# Reading an antibody interface on a DUF503 protein

The target is a DUF503 domain-containing protein from a Marinimicrobia bacterium. The site lies mainly on helices and their neighbouring loops, and the binder is an antibody Fv. Every structure and outcome here is a prediction, with no affinity measurement behind it.

Target sequence: MAVGILHLELRLLSPRSLKEKRSILKPLKNYLQKTHGVSVAEVEHQDSWQLTGLEIALVSNDRSFLQTALSQLSRSLENKFPVMLSREQVELR

Starting Fv: VH: EVQLVESGAEVKKPGSSVKVSCMASGGSFSDYAYSWVRQAPGQGLEWMGGILPLFDYTNYAQKFQGRVTITADASTSTVYMELSSLRSEDTAVYYCARVLEGGGTGVTELAFDVWGQGTTVTVSS VL: QSALTQPASLSGSPGQSITISCSGSSSFNIGFGIVSWYQQHPGKAPKLIIYDDNKRPSGVSDRLSGSKSGTTASLTISGLQAEDEADYYCSSDPLIGPPVFGGGTKLTVL

Modelled complex:
């Protein structure tokens, strides 16, 4: 049994206020939470219009699966939301 | 009470373009994502692309990339879909649809709670 | 070929229960995606009947239920009625790959 943690920094495209940032992040966090087995929290850049730091957790007994699945989450976000990936790190525990 | 009202039926020649409009009423236009879905005669539903109007952010199905353009005009609460280089295979009913609010979903989620009535586009030589 | 597989047709008698399957593949894993279901009567726009795998919008009968297990989603209609005769589509926006509809199932009530 392992816990994978995806440390993710996203640059948000186009928001001009914290209200507009929330209009991107709320749907994004809900999308992640609907994915089976993941938990998500914003952990950095809460007061920035243009950046967010997220931590995303997934539990599995297959460490290779965790690495692959968490790496694919970040690509999914770039395809589905107006964001760009700036940092990505997968940590297995 | 949200409604989506689409523009009228179109008859087009191969090689031309069509632009279908979809006007939203009864809600906050910019708080939602919208998609275009088509259905050829006797066939299933096919997602073409979507837009998040607040940010003018679009995503297109690979099949239509380069031929489809989805735009929005917040001042008229209207979403548009333009399909170029029309072929007979593009004969279909074109629906606009609104992504369900409250799920917090992006432009690509396929949970559409409100649909337009459909616009028939016929491409014939 | 469709990334989401549904049976092309099913039939049932009034009062019976039927289940419509919607299966992904190894390259289209609906287990990480969100599944919705639509009902479409002839000449009409589709109507959302199930979202978030198993939730019903307001005004949708509790005879309709959705579930998802592994790479397969299911729509079950209990107490089948003539008005249930329609086309049914599943849809998914998977973690990897494009958002899609299933090929559709024509349900006939005999």
């Amino acid at each position: 049994m392992a816990v994978g943690i995806l440390h993710l920094e996203l640059r948000l495209l186009s928001p001009r206020s914290l209200k507009e940032k929330r209009s991107i992040l709320k749907p994004l966090k809900n999308y992640l939470q609907k994915t089976h087995g993941v938990s998500v929290a914003e952990v950095e850049h809460q007061d920035s219009w243009q950046l967010t730091g997220l931590e995303i957790a997934l539990v599995s007994n297959d460490r290779s699966f965790l690495q692959t699945a968490l790496s694919q989450l970040s690509r999914s976000l770039e395809n589905k939301f107006p964001v760009m990936l700036s940092r990505e790190q997968v940590e297995l525990r | 009470e949200v409604q989506l009202v689409e523009s009228g039926a179109e008859v087009k020649k191969p090689g031309s373009s069509v632009k279908v409009s979809c006007m939203a009423s009864g809600g906050s236009f910019s708080d939602y994502a919208y998609s275009w879905v088509r259905q050829a005669p006797g066939q299933g539903l096919e997602w073409m692309g979507g837009i998040l109007p607040l940010f003018d952010y679009t995503n297109y199905a690979q099949k239509f990339q380069g031929r489809v353009t989805i735009t929005a005009d917040a001042s008229t609460s209207t979403v548009y879909m333009e399909l170029s280089s029309l072929r007979s295979e593009d004969t279909a009913v074109y629906y606009c649809a609104r992504v369900l609010e409250g799920g917090g979903t992006g432009v690509t989620e396929l949970a559409f709670d409100v649909w337009g009535q459909g616009t028939t586009v016929t491409v014939s030589s | 070929q469709s990334a989401l597989t549904q049976p092309a047709s099913l039939s049932g008698s009034p009062g019976q229960s039927i289940t419509i399957s919607c299966s992904g593949s190894s390259s289209f894993n609906i287990g990480f995606g969100i599944v919705s279901w639509y009902q479409q009567h002839p000449g009409k726009a589709p109507k959302l009947i199930i979202y978030d795998d198993n939730k019903r919008p307001s005004g949708v009968s509790d005879r309709l239920s959705g579930s998802k297990s592994g790479t397969t989603a299911s729509l079950t209609i209990s107490g089948l009625q003539a008005e249930d005769e329609a086309d049914y589509y599943c849809s998914s926006d998977p973690l990897i790959g494009p958002p899609v509809f299933g090929g559709g199932t024509k349900l006939t009530v005999l």

Numbering runs sequentially along each chain, rather than by an antibody scheme. H: and L: mark the binder's heavy and light chains, and unprefixed residues belong to the target. Each variant is built on and compared with the reference, the best design so far.

## The lysines and their surroundings

H:T108 rests against K80, while L:D52 forms a salt bridge with K34. What does H:T108→I/L:D52→L do? It is predicted to weaken binding greatly, and no reliable pose emerges. Both positions trade a polar group for hydrocarbon beside a lysine, which may leave those charges poorly accommodated.

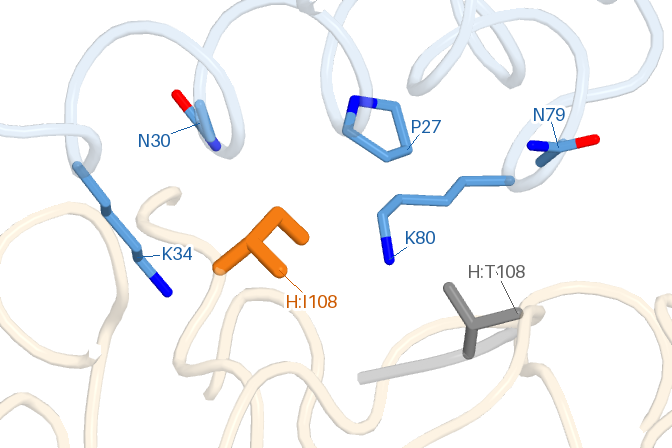
H:T108→I, overlaid on the earlier pose near K34 and K80, with the old side chain gray, the new one orange and target residues blue. In every panel, a dashed line is a polar contact in that particular model; the text goes by what most predictions agree on, which may be fewer bonds.

L:G97 only grazes K80, so how does L:G97→T fare? It ranks lower, with an uncertain pose. Contacts do not explain this, though CDR-L3 may need glycine's backbone freedom.

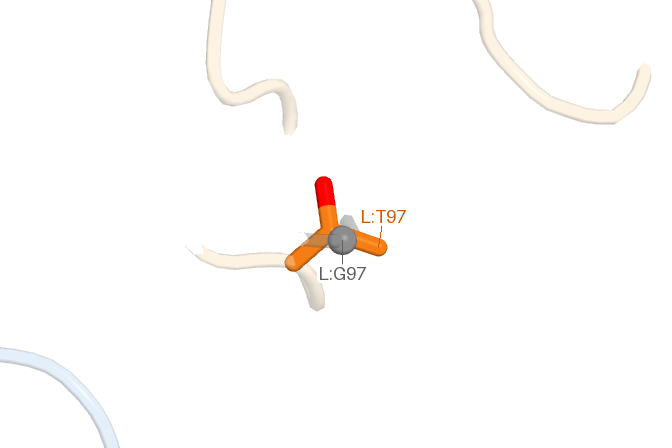
L:G97→T, with no target residue near enough to draw.

L:D93 pairs with the charge of K80, and L:L95 lies against L73 and S76, hydrogen-bonding to S76 through its backbone. What follows from L:D93→L/L:L95→Y? The variant is far less likely to bind, by the model, which cannot place it confidently. The missing carboxylate or the bulkier ring could be responsible.

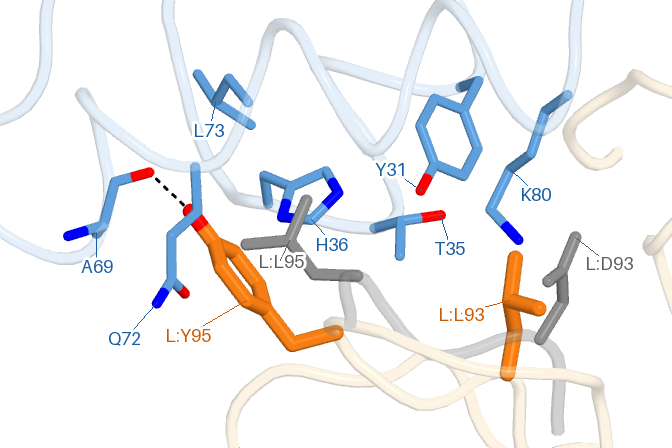
L:D93→L/L:L95→Y near Y31, L73 and K80.

H:F55 covers S14, P15, E20, I24 and P82, while H:G106 skims P27, K80 and F81. How do two aspartates, H:F55→D/H:G106→D, compare? They come out behind in the prediction, without a dependable pose. Charge probably suits these partly nonpolar surfaces poorly, especially beside the acidic E20.

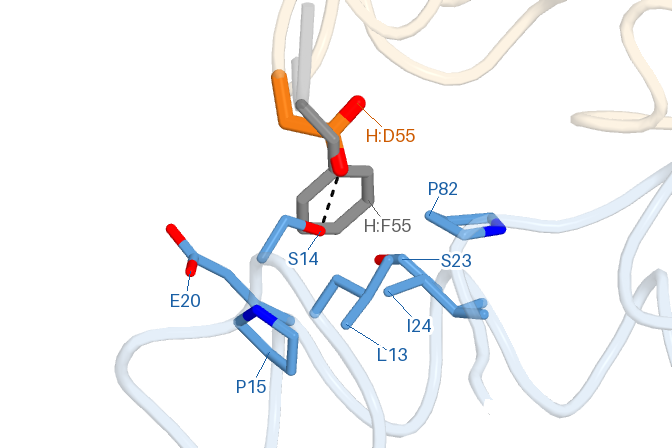
H:F55→D near E20, I24 and P82.

H:V107 brushes K80, and L:I96 leans on Q72. What about H:V107→Q/L:I96→S? This is expected to reduce affinity, and the pose is unresolved. Both replacements remove a branched hydrophobic side chain, plausibly costing packing or loop shape.

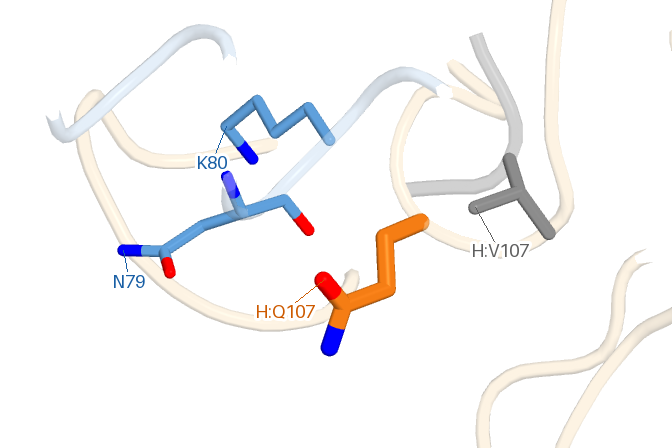
H:V107→Q beside N79 and K80.

## The heavy chain along N79 to P82

H:Y57 hydrogen-bonds to the backbone of E78 and F81 and packs against F81 and P82, while H:G106 makes only glancing contact. Where does H:Y57→F/H:G106→L land? It ranks far higher and becomes the reference. H:F57 lies along N79 through P82, and H:L106 meets Y31, K80 and F81. Elsewhere, H:V107 settles against K80 and L:L95 engages Y31, although H:G103 loses its backbone hydrogen bond to K34. Nonpolar packing may outweigh the lost hydrogen bonds, but the two replacements cannot be credited separately.

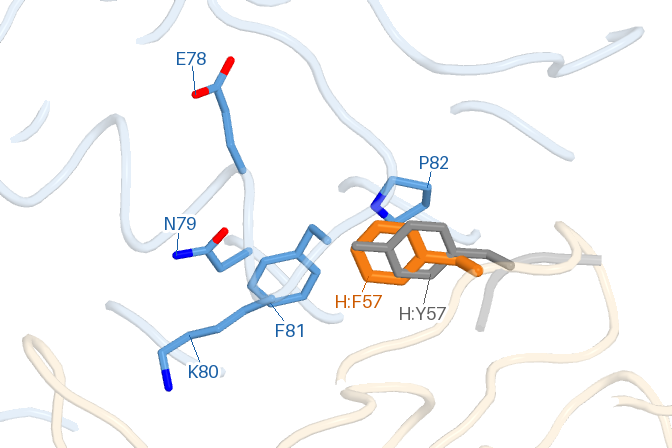
H:Y57→F beside the stretch from E78 to P82.

With H:V107 now against K80 and L:D52 still paired with K34, what comes of H:V107→D/L:D52→P? The variant falls far behind in the prediction and has no trustworthy pose. An aspartate near K80 might seem attractive, but it sacrifices valine's packing, while proline removes a salt bridge and may distort CDR-L2.

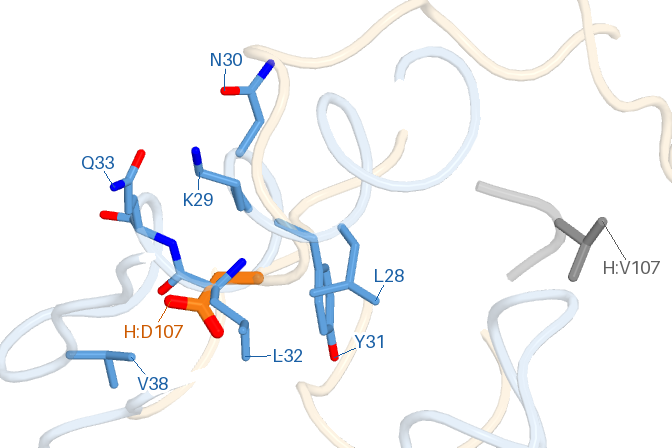
H:V107→D, overlaid on the earlier pose, with target residues including N30, Y31 and L32.

H:F57 spans N79 to P82, and H:T105 scarcely reaches P27. How does H:F57→L/H:T105→Y perform? It is expected to reduce affinity sharply, and its placement is uncertain. Leucine may fail to reproduce the ring's flat surface, or tyrosine may crowd CDR-H3.

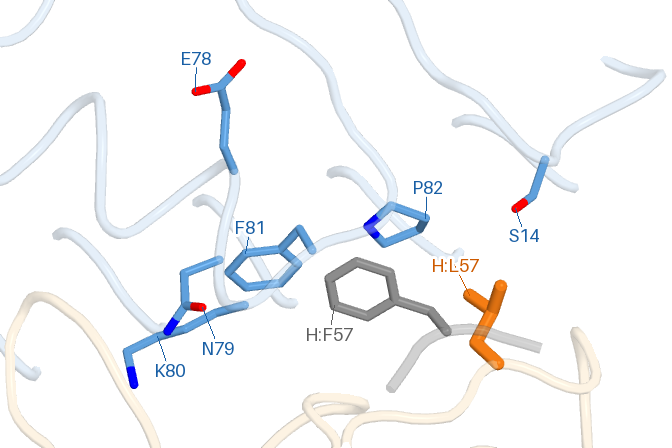
H:F57→L near N79, F81 and P82.

Take the same ring, together with the glycine that grazes K80: what does H:F57→K/L:G97→S bring? It ranks far lower, again without a settled pose. Lysine puts a positive charge near K80, and serine may restrict CDR-L3 as threonine perhaps did.

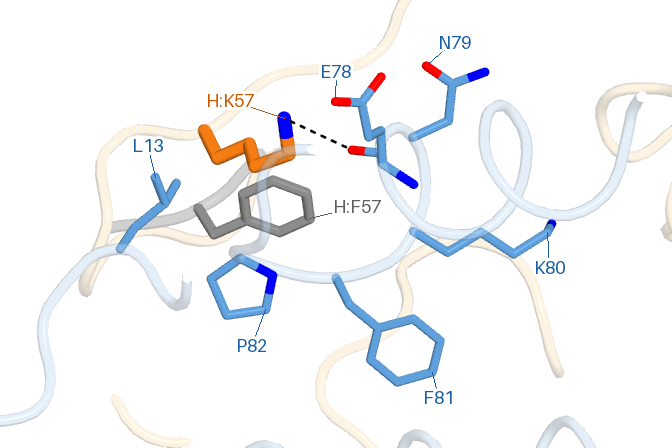
H:F57→K near K80, F81 and P82.

## Both edges of the site

H:T108 both touches and hydrogen-bonds to K80, and the backbone of L:P94 bonds to Y31 and K80. What is the effect of H:T108→S/L:P94→D? It is predicted to weaken binding. H:S108 keeps the hydrogen bond but loses the packing, and L:D94 hardly reaches either partner. Threonine's methyl group and proline's rigidity may both matter.

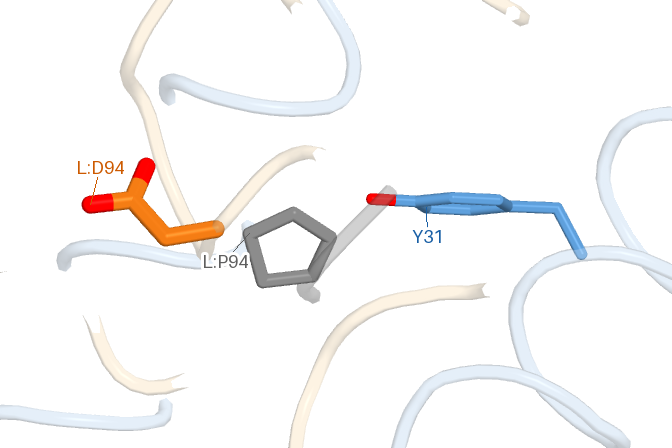
L:P94→D beside Y31.

H:F55 now sits on E20, I24 and P82, with L:G97 still at the fringe of K80. How does H:F55→Y/L:G97→R turn out? By the model it is much less likely to bind, and no pose is convincing. The added hydroxyl looks modest, but this variant also gives up L:G97, so tyrosine cannot be judged alone.

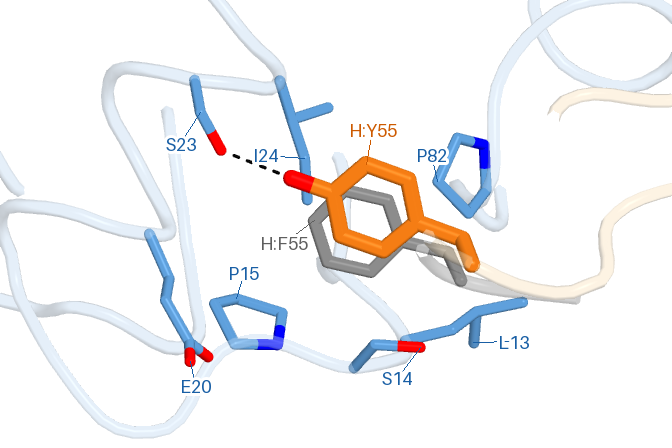
H:F55→Y near E20, I24 and P82.

H:L54 just reaches S23, while L:L95 contacts Y31, T35 and L73 and makes backbone hydrogen bonds to Y31 and S76. What happens with H:L54→V/L:L95→F? It comes out behind in the prediction. H:V54 has no lasting contact. L:F95 reaches L32, T35, V38 and L73 and keeps the S76 bond but loses Y31, while L:F32 picks up L58. The wider reach may not repay the loss of Y31.

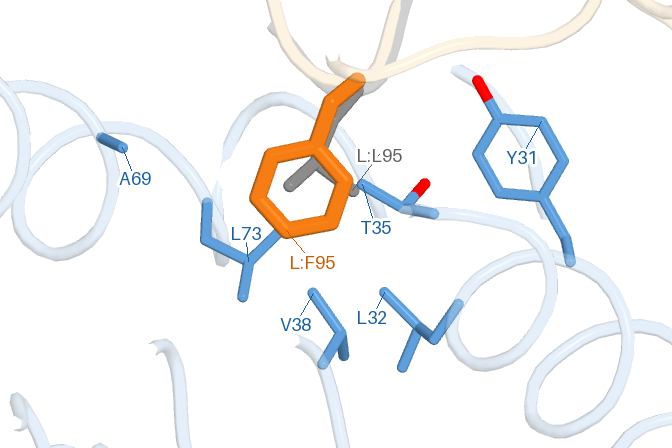
L:L95→F among Y31, L32, T35, V38 and L73.

## The light chain between Y31 and F65

L:F32 has no stable contact in this reference, whereas L:P94 bonds to Y31 and K80. What does L:F32→I/L:P94→L yield? It ranks far lower, with no clear pose. Losing proline could loosen CDR-L3, though isoleucine may contribute too.

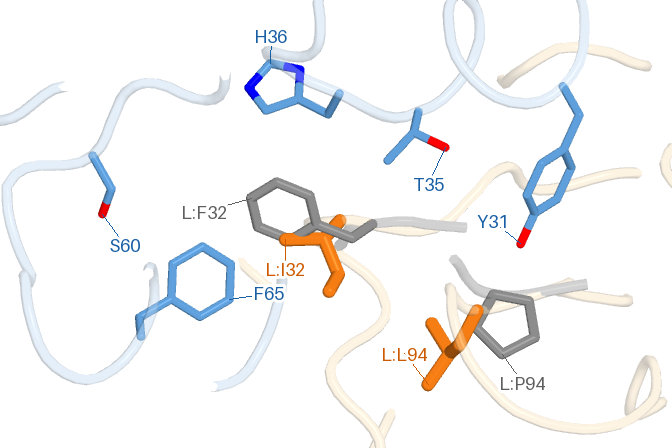
L:F32→I/L:P94→L near Y31, T35 and F65.

And if that unengaged phenylalanine changes alone, as L:F32→H? This is expected to enhance affinity, and the variant becomes the reference. L:H32 packs against F65, as do L:F28 and L:L95. The smaller, more polar ring seems to let the light-chain loops gather around F65.

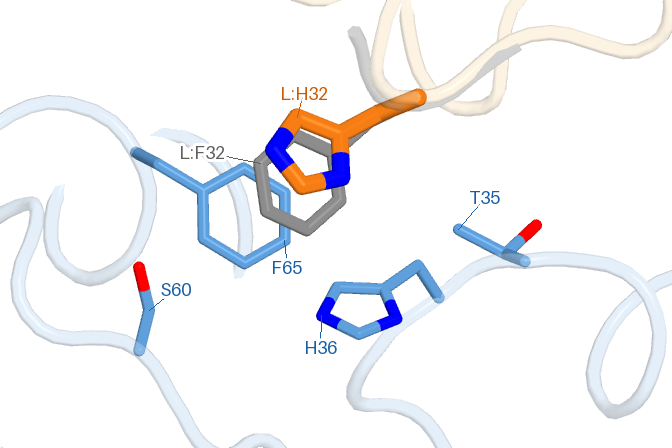
L:F32→H near T35, H36 and F65.

L:P94 still holds Y31 and K80 through its backbone, so what does L:P94→L do by itself? It is predicted to weaken binding substantially. L:L94 has no persistent contact, L:F28 leaves F65 and T68, and L:L95 leaves F65. Proline probably sets a loop shape on which its neighbours depend, which would also fit the aspartate and leucine variants seen earlier.

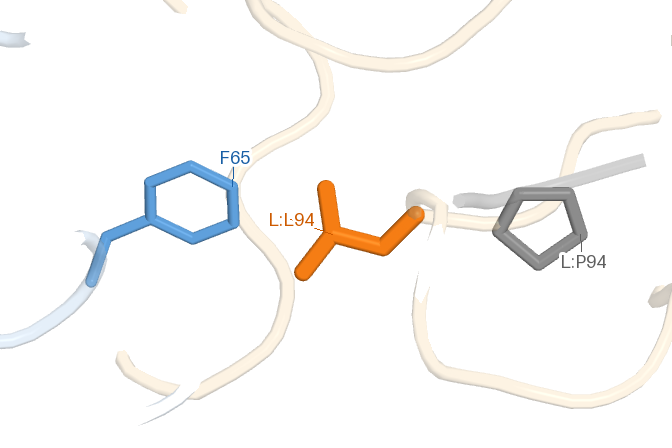
L:P94→L with target F65.

L:F28 rests on F65 and T68, and L:L95 touches T35, F65 and L73 while bonding to Y31 and S76. How does L:F28→L/L:L95→R compare? It comes out far behind in the prediction. L:L28 loses steady contact, and L:R95 turns to H36 and the backbone of T35. L:I34 shifts from Y31 to T35, L:H32 loses F65, and L:I96 loses Q72. The smaller side chain or the new charge apparently unsettles the whole patch.

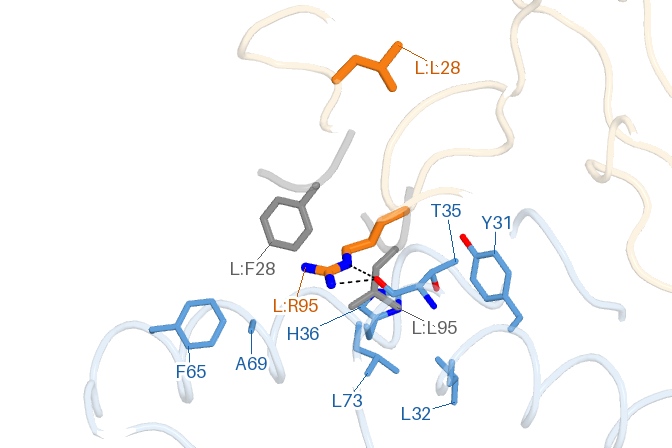
L:F28→L/L:L95→R near Y31, T35, H36 and F65.

## CDR-H3 between the lysines

H:L106 lies against Y31 and F81, and H:E109 has no consistent target contact. What results from H:L106→G/H:E109→R? The variant is more likely to bind, by the model, and becomes the reference. The restored glycine only skims P27, K80 and F81, and H:R109 sits near the like-charged K34. These contacts do not explain the gain, but leucine at H:106 is evidently dispensable in this setting.

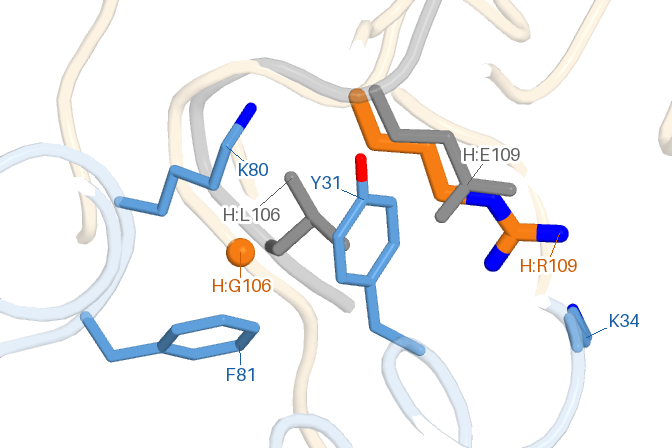
H:L106→G/H:E109→R near Y31, K34, K80 and F81.

## What the target wants

That last reference is the best design overall. It carries H:Y57→F/H:E109→R/L:F32→H, ranks far above the start, and has a confidently predicted interface.

Final Fv: VH: EVQLVESGAEVKKPGSSVKVSCMASGGSFSDYAYSWVRQAPGQGLEWMGGILPLFDFTNYAQKFQGRVTITADASTSTVYMELSSLRSEDTAVYYCARVLEGGGTGVTRLAFDVWGQGTTVTVSS VL: QSALTQPASLSGSPGQSITISCSGSSSFNIGHGIVSWYQQHPGKAPKLIIYDDNKRPSGVSDRLSGSKSGTTASLTISGLQAEDEADYYCSSDPLIGPPVFGGGTKLTVL

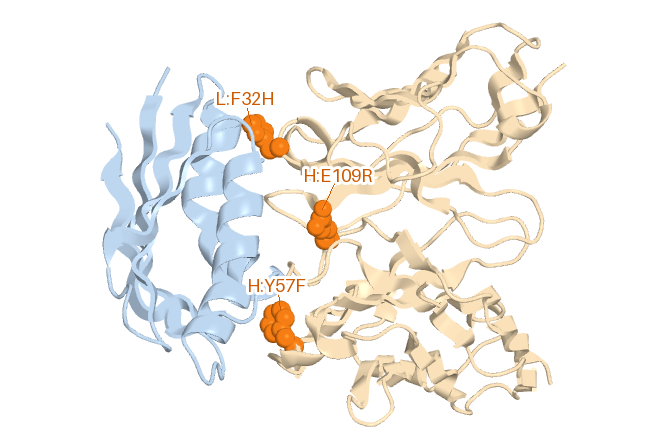
The final complex, with the target pale blue, the binder pale orange and side chains that differ from the start as orange spheres.

The predictions favor aromatic rings at H:55 and H:57, covering I24 and the N79 to P82 stretch. Around K80 they favor valine at H:107, threonine at H:108 and a carboxylate at L:93, with another carboxylate at L:52 for K34. Hydrophobic L:F28, L:L95 and L:I96 cover the surface around F65, T68 and L73. Most of these preferences come from paired replacements and remain tentative.

Single replacements give firmer support to histidine at L:32, which finally packs on F65 and H36 and bonds to the H36 backbone, and to proline at L:94 and glycine at L:97. The predictions argue against removing the salt bridges, putting charges in place of the packing side chains, enlarging L:L95, or disturbing the proline and glycine that appear to shape CDR-L3.